# Editing a minibinder for an Aristolochia SKP1 component POZ domain-containing protein

Target sequence: MSNVKLRSSNGEDFLVRKAAALQYSEKIKAVIANLPATLDVVPLVTVTSHVLQKVTDYCNTKSAMGGEGAEKESGWEARFVQDMDLLSLYDLAVAATDLGIPDLFDLAYESLGERVRSAEELGVSYKVQDDVFFHSNCPSEILE

Starting binder: QRSLAERIFERFRRAFERTREAFRRYWASAGSGDGTADRRRPLDDPAQRLRRYILLLEALEEAARQ

All structures and binding effects here are computed predictions, with no experimental measurements behind them.

## Variant 1: F to Y at position 16, W to F at position 27, A to L at position 64

The binder's F16 lies against target Y109, L112 and G113, its W27 against E26, G100 and P102, and its A64 against L122 and Y126. How do these edits compare with the parent, the best design so far?

Prediction: The predicted effect is negative and large. No reliable pose emerges, so the cause cannot be located, and the parent stays.

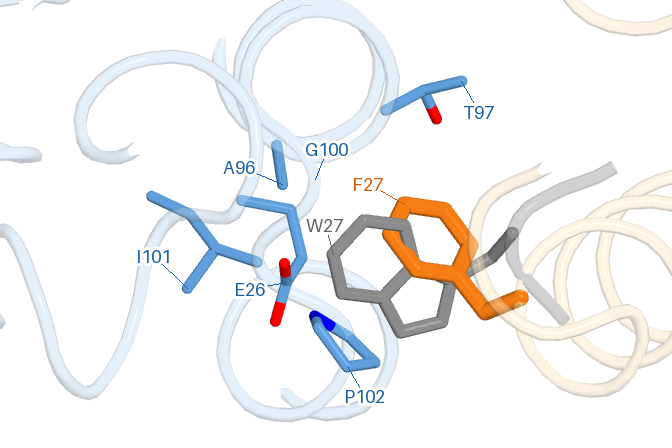
W to F at position 27 near target E26, G100 and P102, with the old side chain gray, the new orange and target residues blue. Only one of the repeated predictions is pictured each time, with dashes for its possible hydrogen bonds; the discussion ignores those that don't recur across predictions.

## Variant 2: R to M at position 52, Y to H at position 53

On the binder's second helix, R52 touches target P139 and forms a salt bridge with E141, while Y53 contacts I142. What follows from replacing both?

Prediction: The predicted effect is strongly negative, and the pose is uncertain. Losing the charge pair and shrinking the ring may both matter. Neither edit is kept.

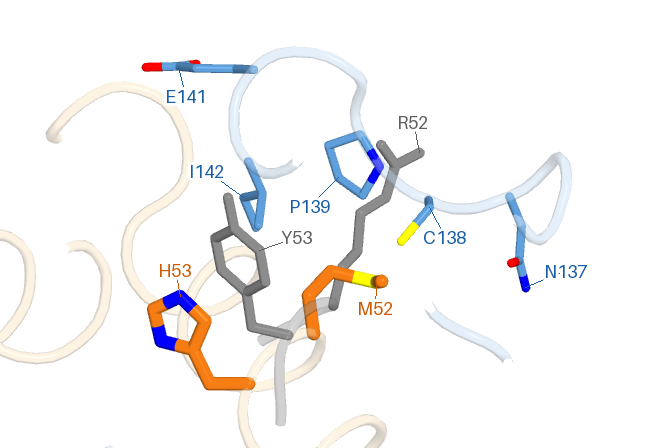
The edits at positions 52 and 53 beside target P139, E141 and I142.

## Variant 3: R to V at position 51

The binder's R51 rests on target L87 and Y90 and pairs with D91. What does a small hydrophobic residue do here?

Prediction: A large negative effect is predicted, with no dependable pose. Valine may be too short to cover this patch, and its branching suits helices poorly. The parent stays.

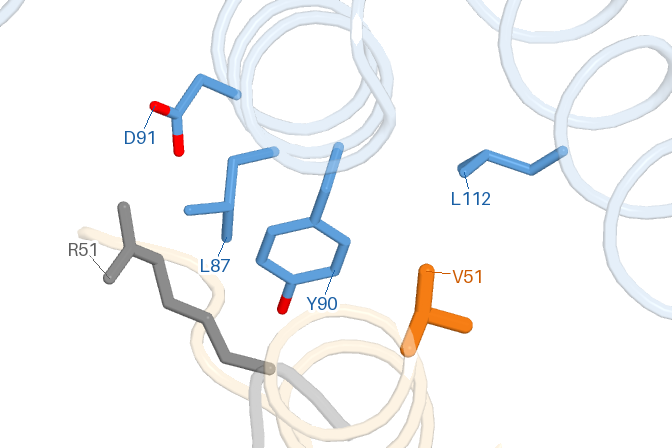
R to V at position 51, overlaid on the parent's pose near target L87, Y90 and D91.

## Variant 4: R to Y at position 51

The same arginine, with its contacts to target L87, Y90 and D91, becomes aromatic. How does a ring fare?

Prediction: The predicted effect is positive, and this becomes the parent. The binder's Y51 gives up the salt bridge but still covers target L87 and Y90, and its L57 gains contact with target L86. Set beside valine, this suggests that reach and packing surface matter more here than charge.

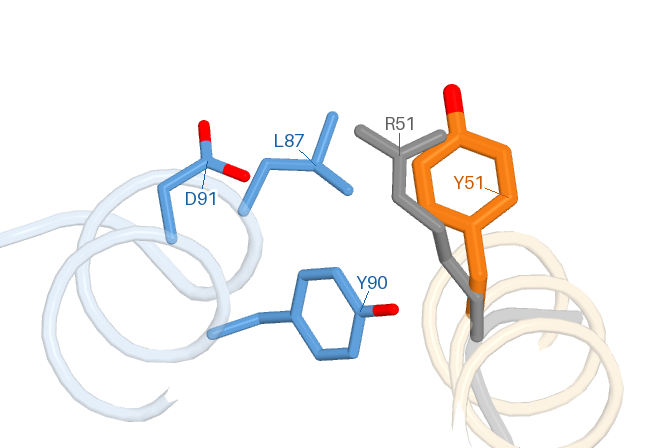
R to Y at position 51 beside target L87, Y90 and D91.

## Variant 5: L to R at position 4, F to R at position 23, W to F at position 27

Along the binder's first helix, L4 meets target D131, F134 and H135; F23 meets V94, T97, F105 and Y109; and W27 meets T97, G100 and P102. What do two new charges and a smaller ring bring?

Prediction: The predicted effect is sharply negative, leaving no trustworthy pose. Placing a charge in the largely nonpolar surroundings of position 23 is a plausible cause, though it is not isolated. The parent stays.

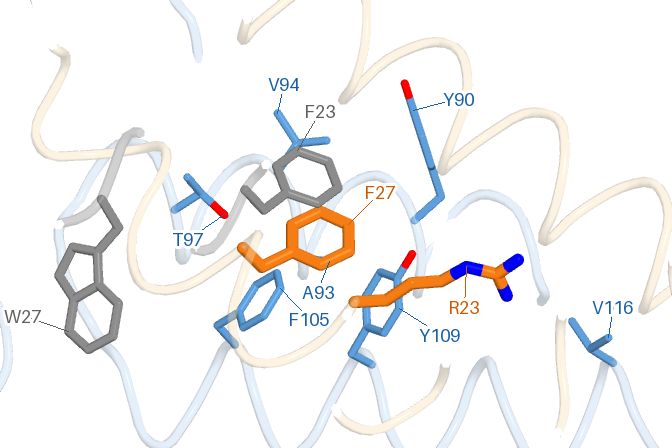
The edits at positions 23 and 27, overlaid on the parent's pose near target T97, F105 and Y109.

## Variant 6: L to Q at position 4, F to W at position 12, F to Y at position 16

The binder's L4 contacts target D131, F134 and H135, its F12 touches V116, and its F16 covers Y109, L112, G113 and V116. What happens with a polar residue and two larger rings?

Prediction: The predicted effect is negative by a wide margin, the pose is unresolved, and nothing is kept. Both variants with binder Y16 fare badly, hinting that its hydroxyl fits poorly, but each includes other edits.

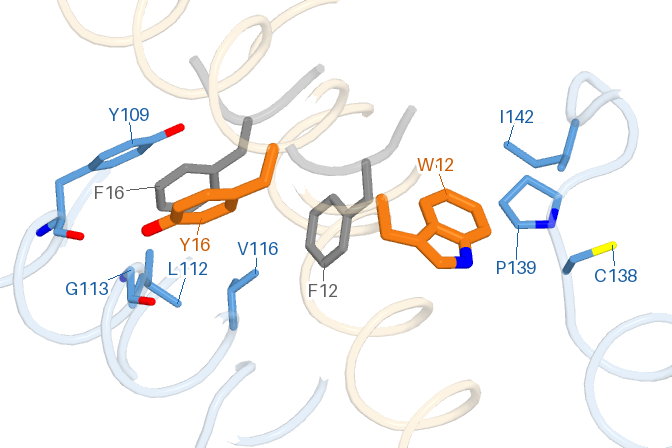
The edits at positions 12 and 16, overlaid on the parent's pose near target Y109, L112 and V116.

## Variant 7: R to Q at position 52, Y to Q at position 53, L to D at position 55

The binder's R52 pairs with target E141, its Y53 lies on P139 and I142, and its L55 touches L87. How does this stretch respond?

Prediction: A strongly negative effect is predicted, without a credible pose. Removing a salt bridge and two packing side chains together probably costs too much. The parent stays.

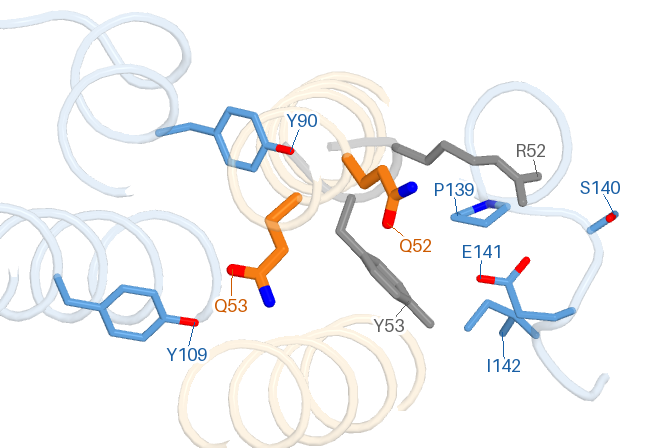
The edits at positions 52 and 53, overlaid on the parent's pose near target P139, E141 and I142.

## Variant 8: E to M at position 6, A to T at position 47, E to F at position 58

The binder's E6 grazes target V124, and its A47 has a backbone hydrogen bond with Y90. Its E58 contacts target L86 and L87, near the like-charged D85. What does trading two acids and an alanine do?

Prediction: The predicted effect is heavily negative, and no pose is well supported. The contacts do not explain this, since removing the acid near target D85 should ease repulsion. The edits are dropped.

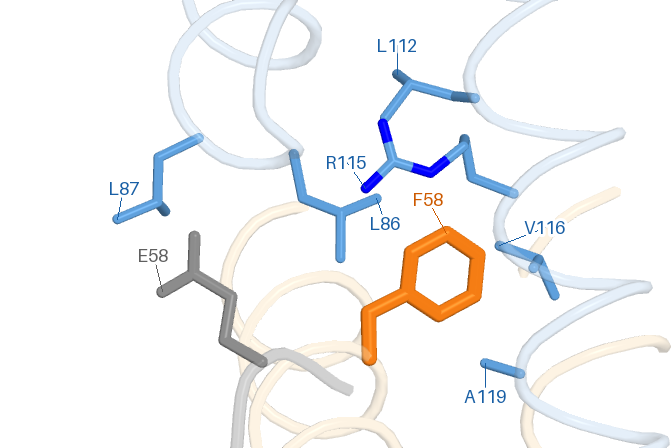
E to F at position 58, overlaid on the parent's pose near target L86 and L87.

## Variant 9: R to K at position 11, I to M at position 54, E to S at position 61

The binder's R11 touches target I142, its I54 sits against L86, L87 and Y90, and its E61 pairs with R115. What is the combined result?

Prediction: The predicted effect is large and negative, with the pose in doubt. Serine cannot make the salt bridge, though either other edit could contribute. The parent stays.

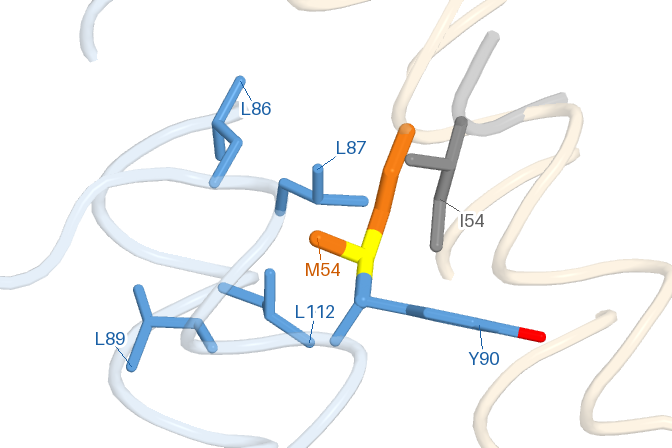
I to M at position 54 beside target L86, L87 and Y90.

## Variant 10: A to L at position 5, F to L at position 9

On the first helix, binder A5 touches target F134, and binder F9 touches A119, E120 and F134. What happens when one grows and the other shrinks?

Prediction: The predicted effect is positive, and both edits enter the parent. The binder's L5 contacts target G123 and F134, and its L9 contacts E120 and G123. Elsewhere, binder R11 gains a hydrogen bond to the backbone of target L143 and R20 a salt bridge with D106, though the second helix loses some packing. The leucines may share the space around the target's glycine better; neither is tested alone.

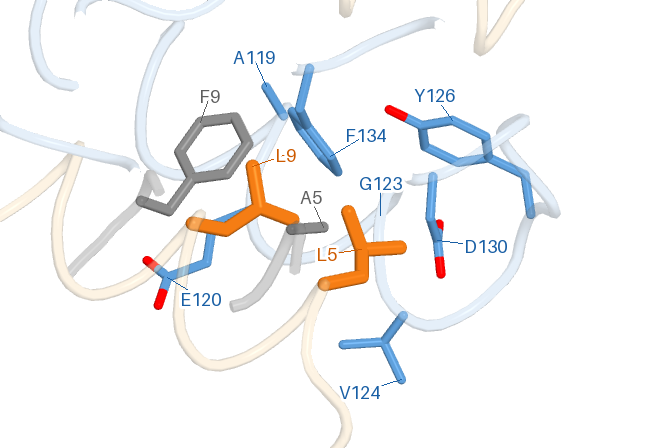
The edits at positions 5 and 9 beside target E120, G123 and F134.

## Variant 11: R to I at position 11

The binder's R11 lies against target I142 and hydrogen-bonds to the backbone of I142 and L143. Can isoleucine fill this role?

Prediction: The predicted effect is severely negative, with no reliable pose. Isoleucine's side chain cannot donate hydrogen bonds, so it probably leaves the target's tail unanchored. Arginine stays.

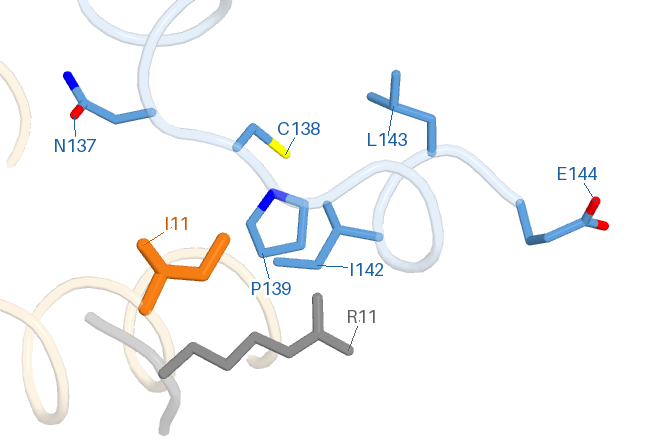
R to I at position 11 beside target I142, L143 and E144.

## Variant 12: W to F at position 27, A to L at position 47, I to V at position 54

The binder's W27 covers target T97, G100, I101, P102 and F105. Its A47 has a backbone hydrogen bond with target Y90, and its I54 meets L86, Y90 and L112. How does resizing all three play out?

Prediction: A positive effect is predicted, and all three carry forward. Binder F27 and L47 keep the old contacts, while V54 adds target L87. Binder R13 gains target R117 and L43 gains T97, although two polar contacts disappear. The helices may settle more snugly, but no single edit earns the credit. Phenylalanine at position 27 is evidently tolerated here, casting suspicion on its companions in variants 1 and 5.

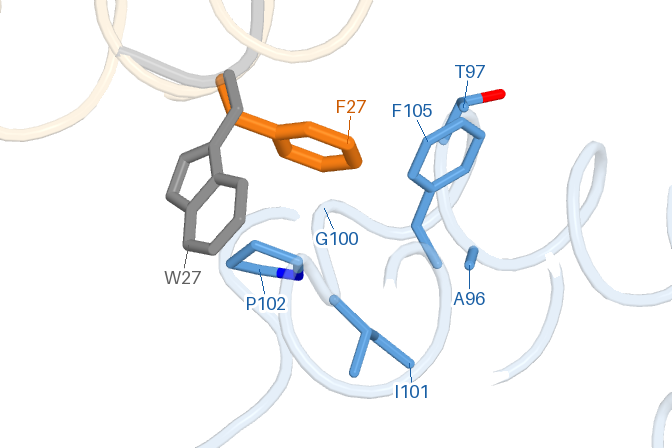
W to F at position 27 near target T97, P102 and F105, with the old binder overlaid on the new pose.

## Variant 13: F to Y at position 27, L to H at position 57

The binder's F27 covers the target patch from T97 to F105, and its L57 nestles against L86, R115 and V116. What does added polarity do?

Prediction: The predicted effect is strongly negative, and the pose is uncertain. Either edit could bury a polar group without a partner. The parent stays.

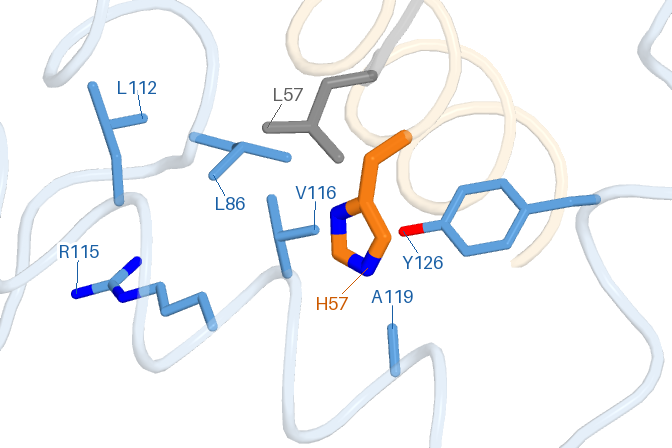
L to H at position 57 beside target L86, R115 and V116.

## Variant 14: L to E at position 4, E to R at position 10

The binder's L4 now only brushes target D131, as its E10 does E120. Does changing their charges matter?

Prediction: The predicted effect is about neutral, so the parent stays. Binder E4 makes no lasting contact and R10 still just brushes target E120, suggesting that both positions are peripheral.

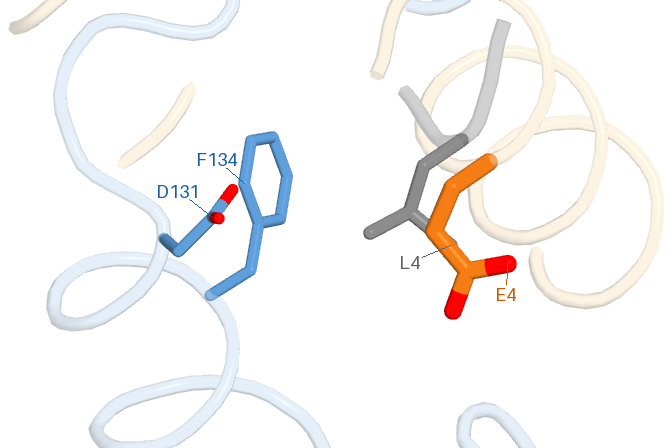
L to E at position 4 near target D131 and F134.

## Variant 15: L to F at position 5, F to Y at position 12, V to R at position 54

The binder's L5 meets target G123 and F134, its F12 meets V116 and I142, and its V54 meets L86, L87, Y90 and L112. How do three larger residues fare?

Prediction: A large negative effect is predicted, and the parent stays. Binder F5 trades target G123 for Y126, Y12 keeps its partners, and R54 loses L86 and L112. Binder R13 and F16 also lose target V116. Arginine probably suits the leucine-lined site poorly, though the edits are not separated.

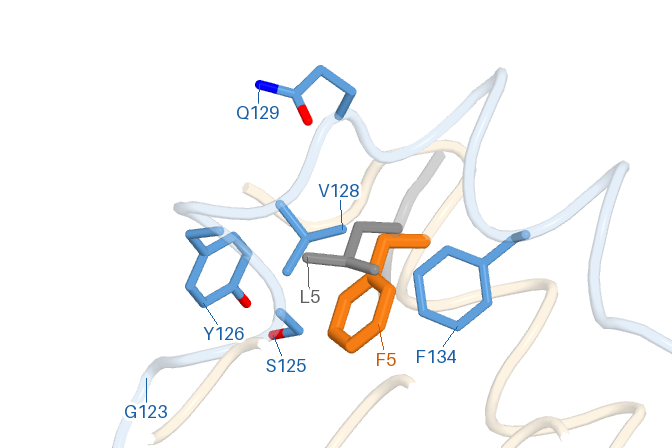
L to F at position 5 beside target G123, Y126 and F134.

## Variant 16: A to L at position 30, Y to R at position 51, E to M at position 58

The binder's A30 has no lasting target contact, its Y51 rests on target Y90, and its E58 on L86 and L87. What does this combination change?

Prediction: The predicted effect is essentially neutral, and nothing is adopted. Binder R51 and M58 keep those partners, and L30 skims target E26 and G100, while binder L47 loses its hydrogen bond. Gains and losses may cancel.

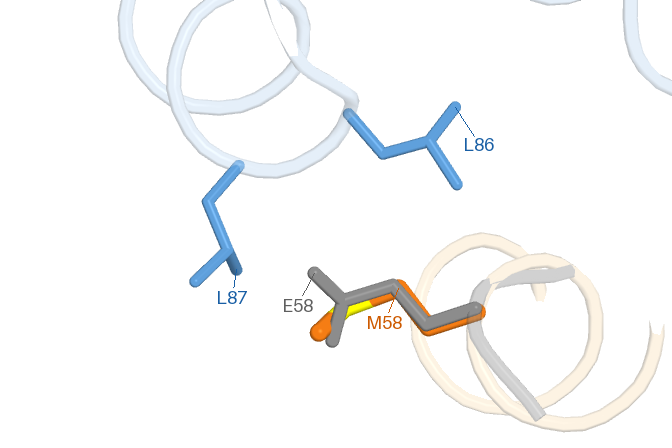
E to M at position 58 beside target L86 and L87.

## Variant 17: G to R at position 31, P to H at position 46

Neither binder G31 nor P46 makes steady contact with the target. What comes of replacing them?

Prediction: The predicted effect is negative, and the parent stays. The new residues make no steady contact either. Binder R40 gains a salt bridge with target D98, but binder R11 and F12 lose I142, and R11 loses its bond to L143. Replacing glycine and proline may alter the backbone between the helices and shift distant contacts.

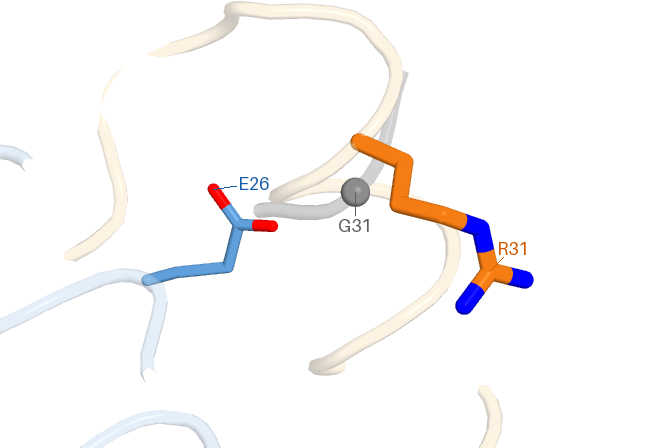
G to R at position 31 near target E26.

## The resulting design

Variant 12 is the best overall, with a confidently modelled interface and a large positive predicted effect relative to the start. It carries L5, L9, F27, L47, Y51 and V54.

Final binder: QRSLLERILERFRRAFERTREAFRRYFASAGSGDGTADRRRPLDDPLQRLYRYVLLLEALEEAARQ

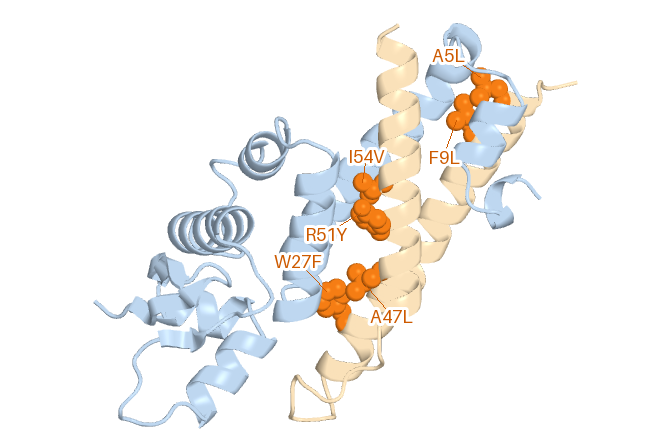
The final complex, with the target pale blue, the binder pale orange and side chains that differ from the start as orange spheres.

## What this target wants

The predictions favor broad nonpolar packing from both binder helices. On the first, that means leucines at positions 5 and 9 around target G123, and phenylalanines at 12, 16, 23 and 27 across target V116, Y109, F105 and P102. On the second, it means a large side chain, preferably tyrosine, at 51 on target Y90, and aliphatic residues at 54 and 57 near target L86.

They also favor retaining the polar contacts: binder R11 to the target's tail backbone, R52 and Y53 to target E141, and E61 to target R115. Binder positions 4 and 10 appear tolerant.

The clearest edits to avoid are valine at 51 and isoleucine at 11, each tested alone. Combined edits also argue, less firmly, against polar or charged groups at 16, 23, 54 and 57, and against replacing binder G31 and P46 together.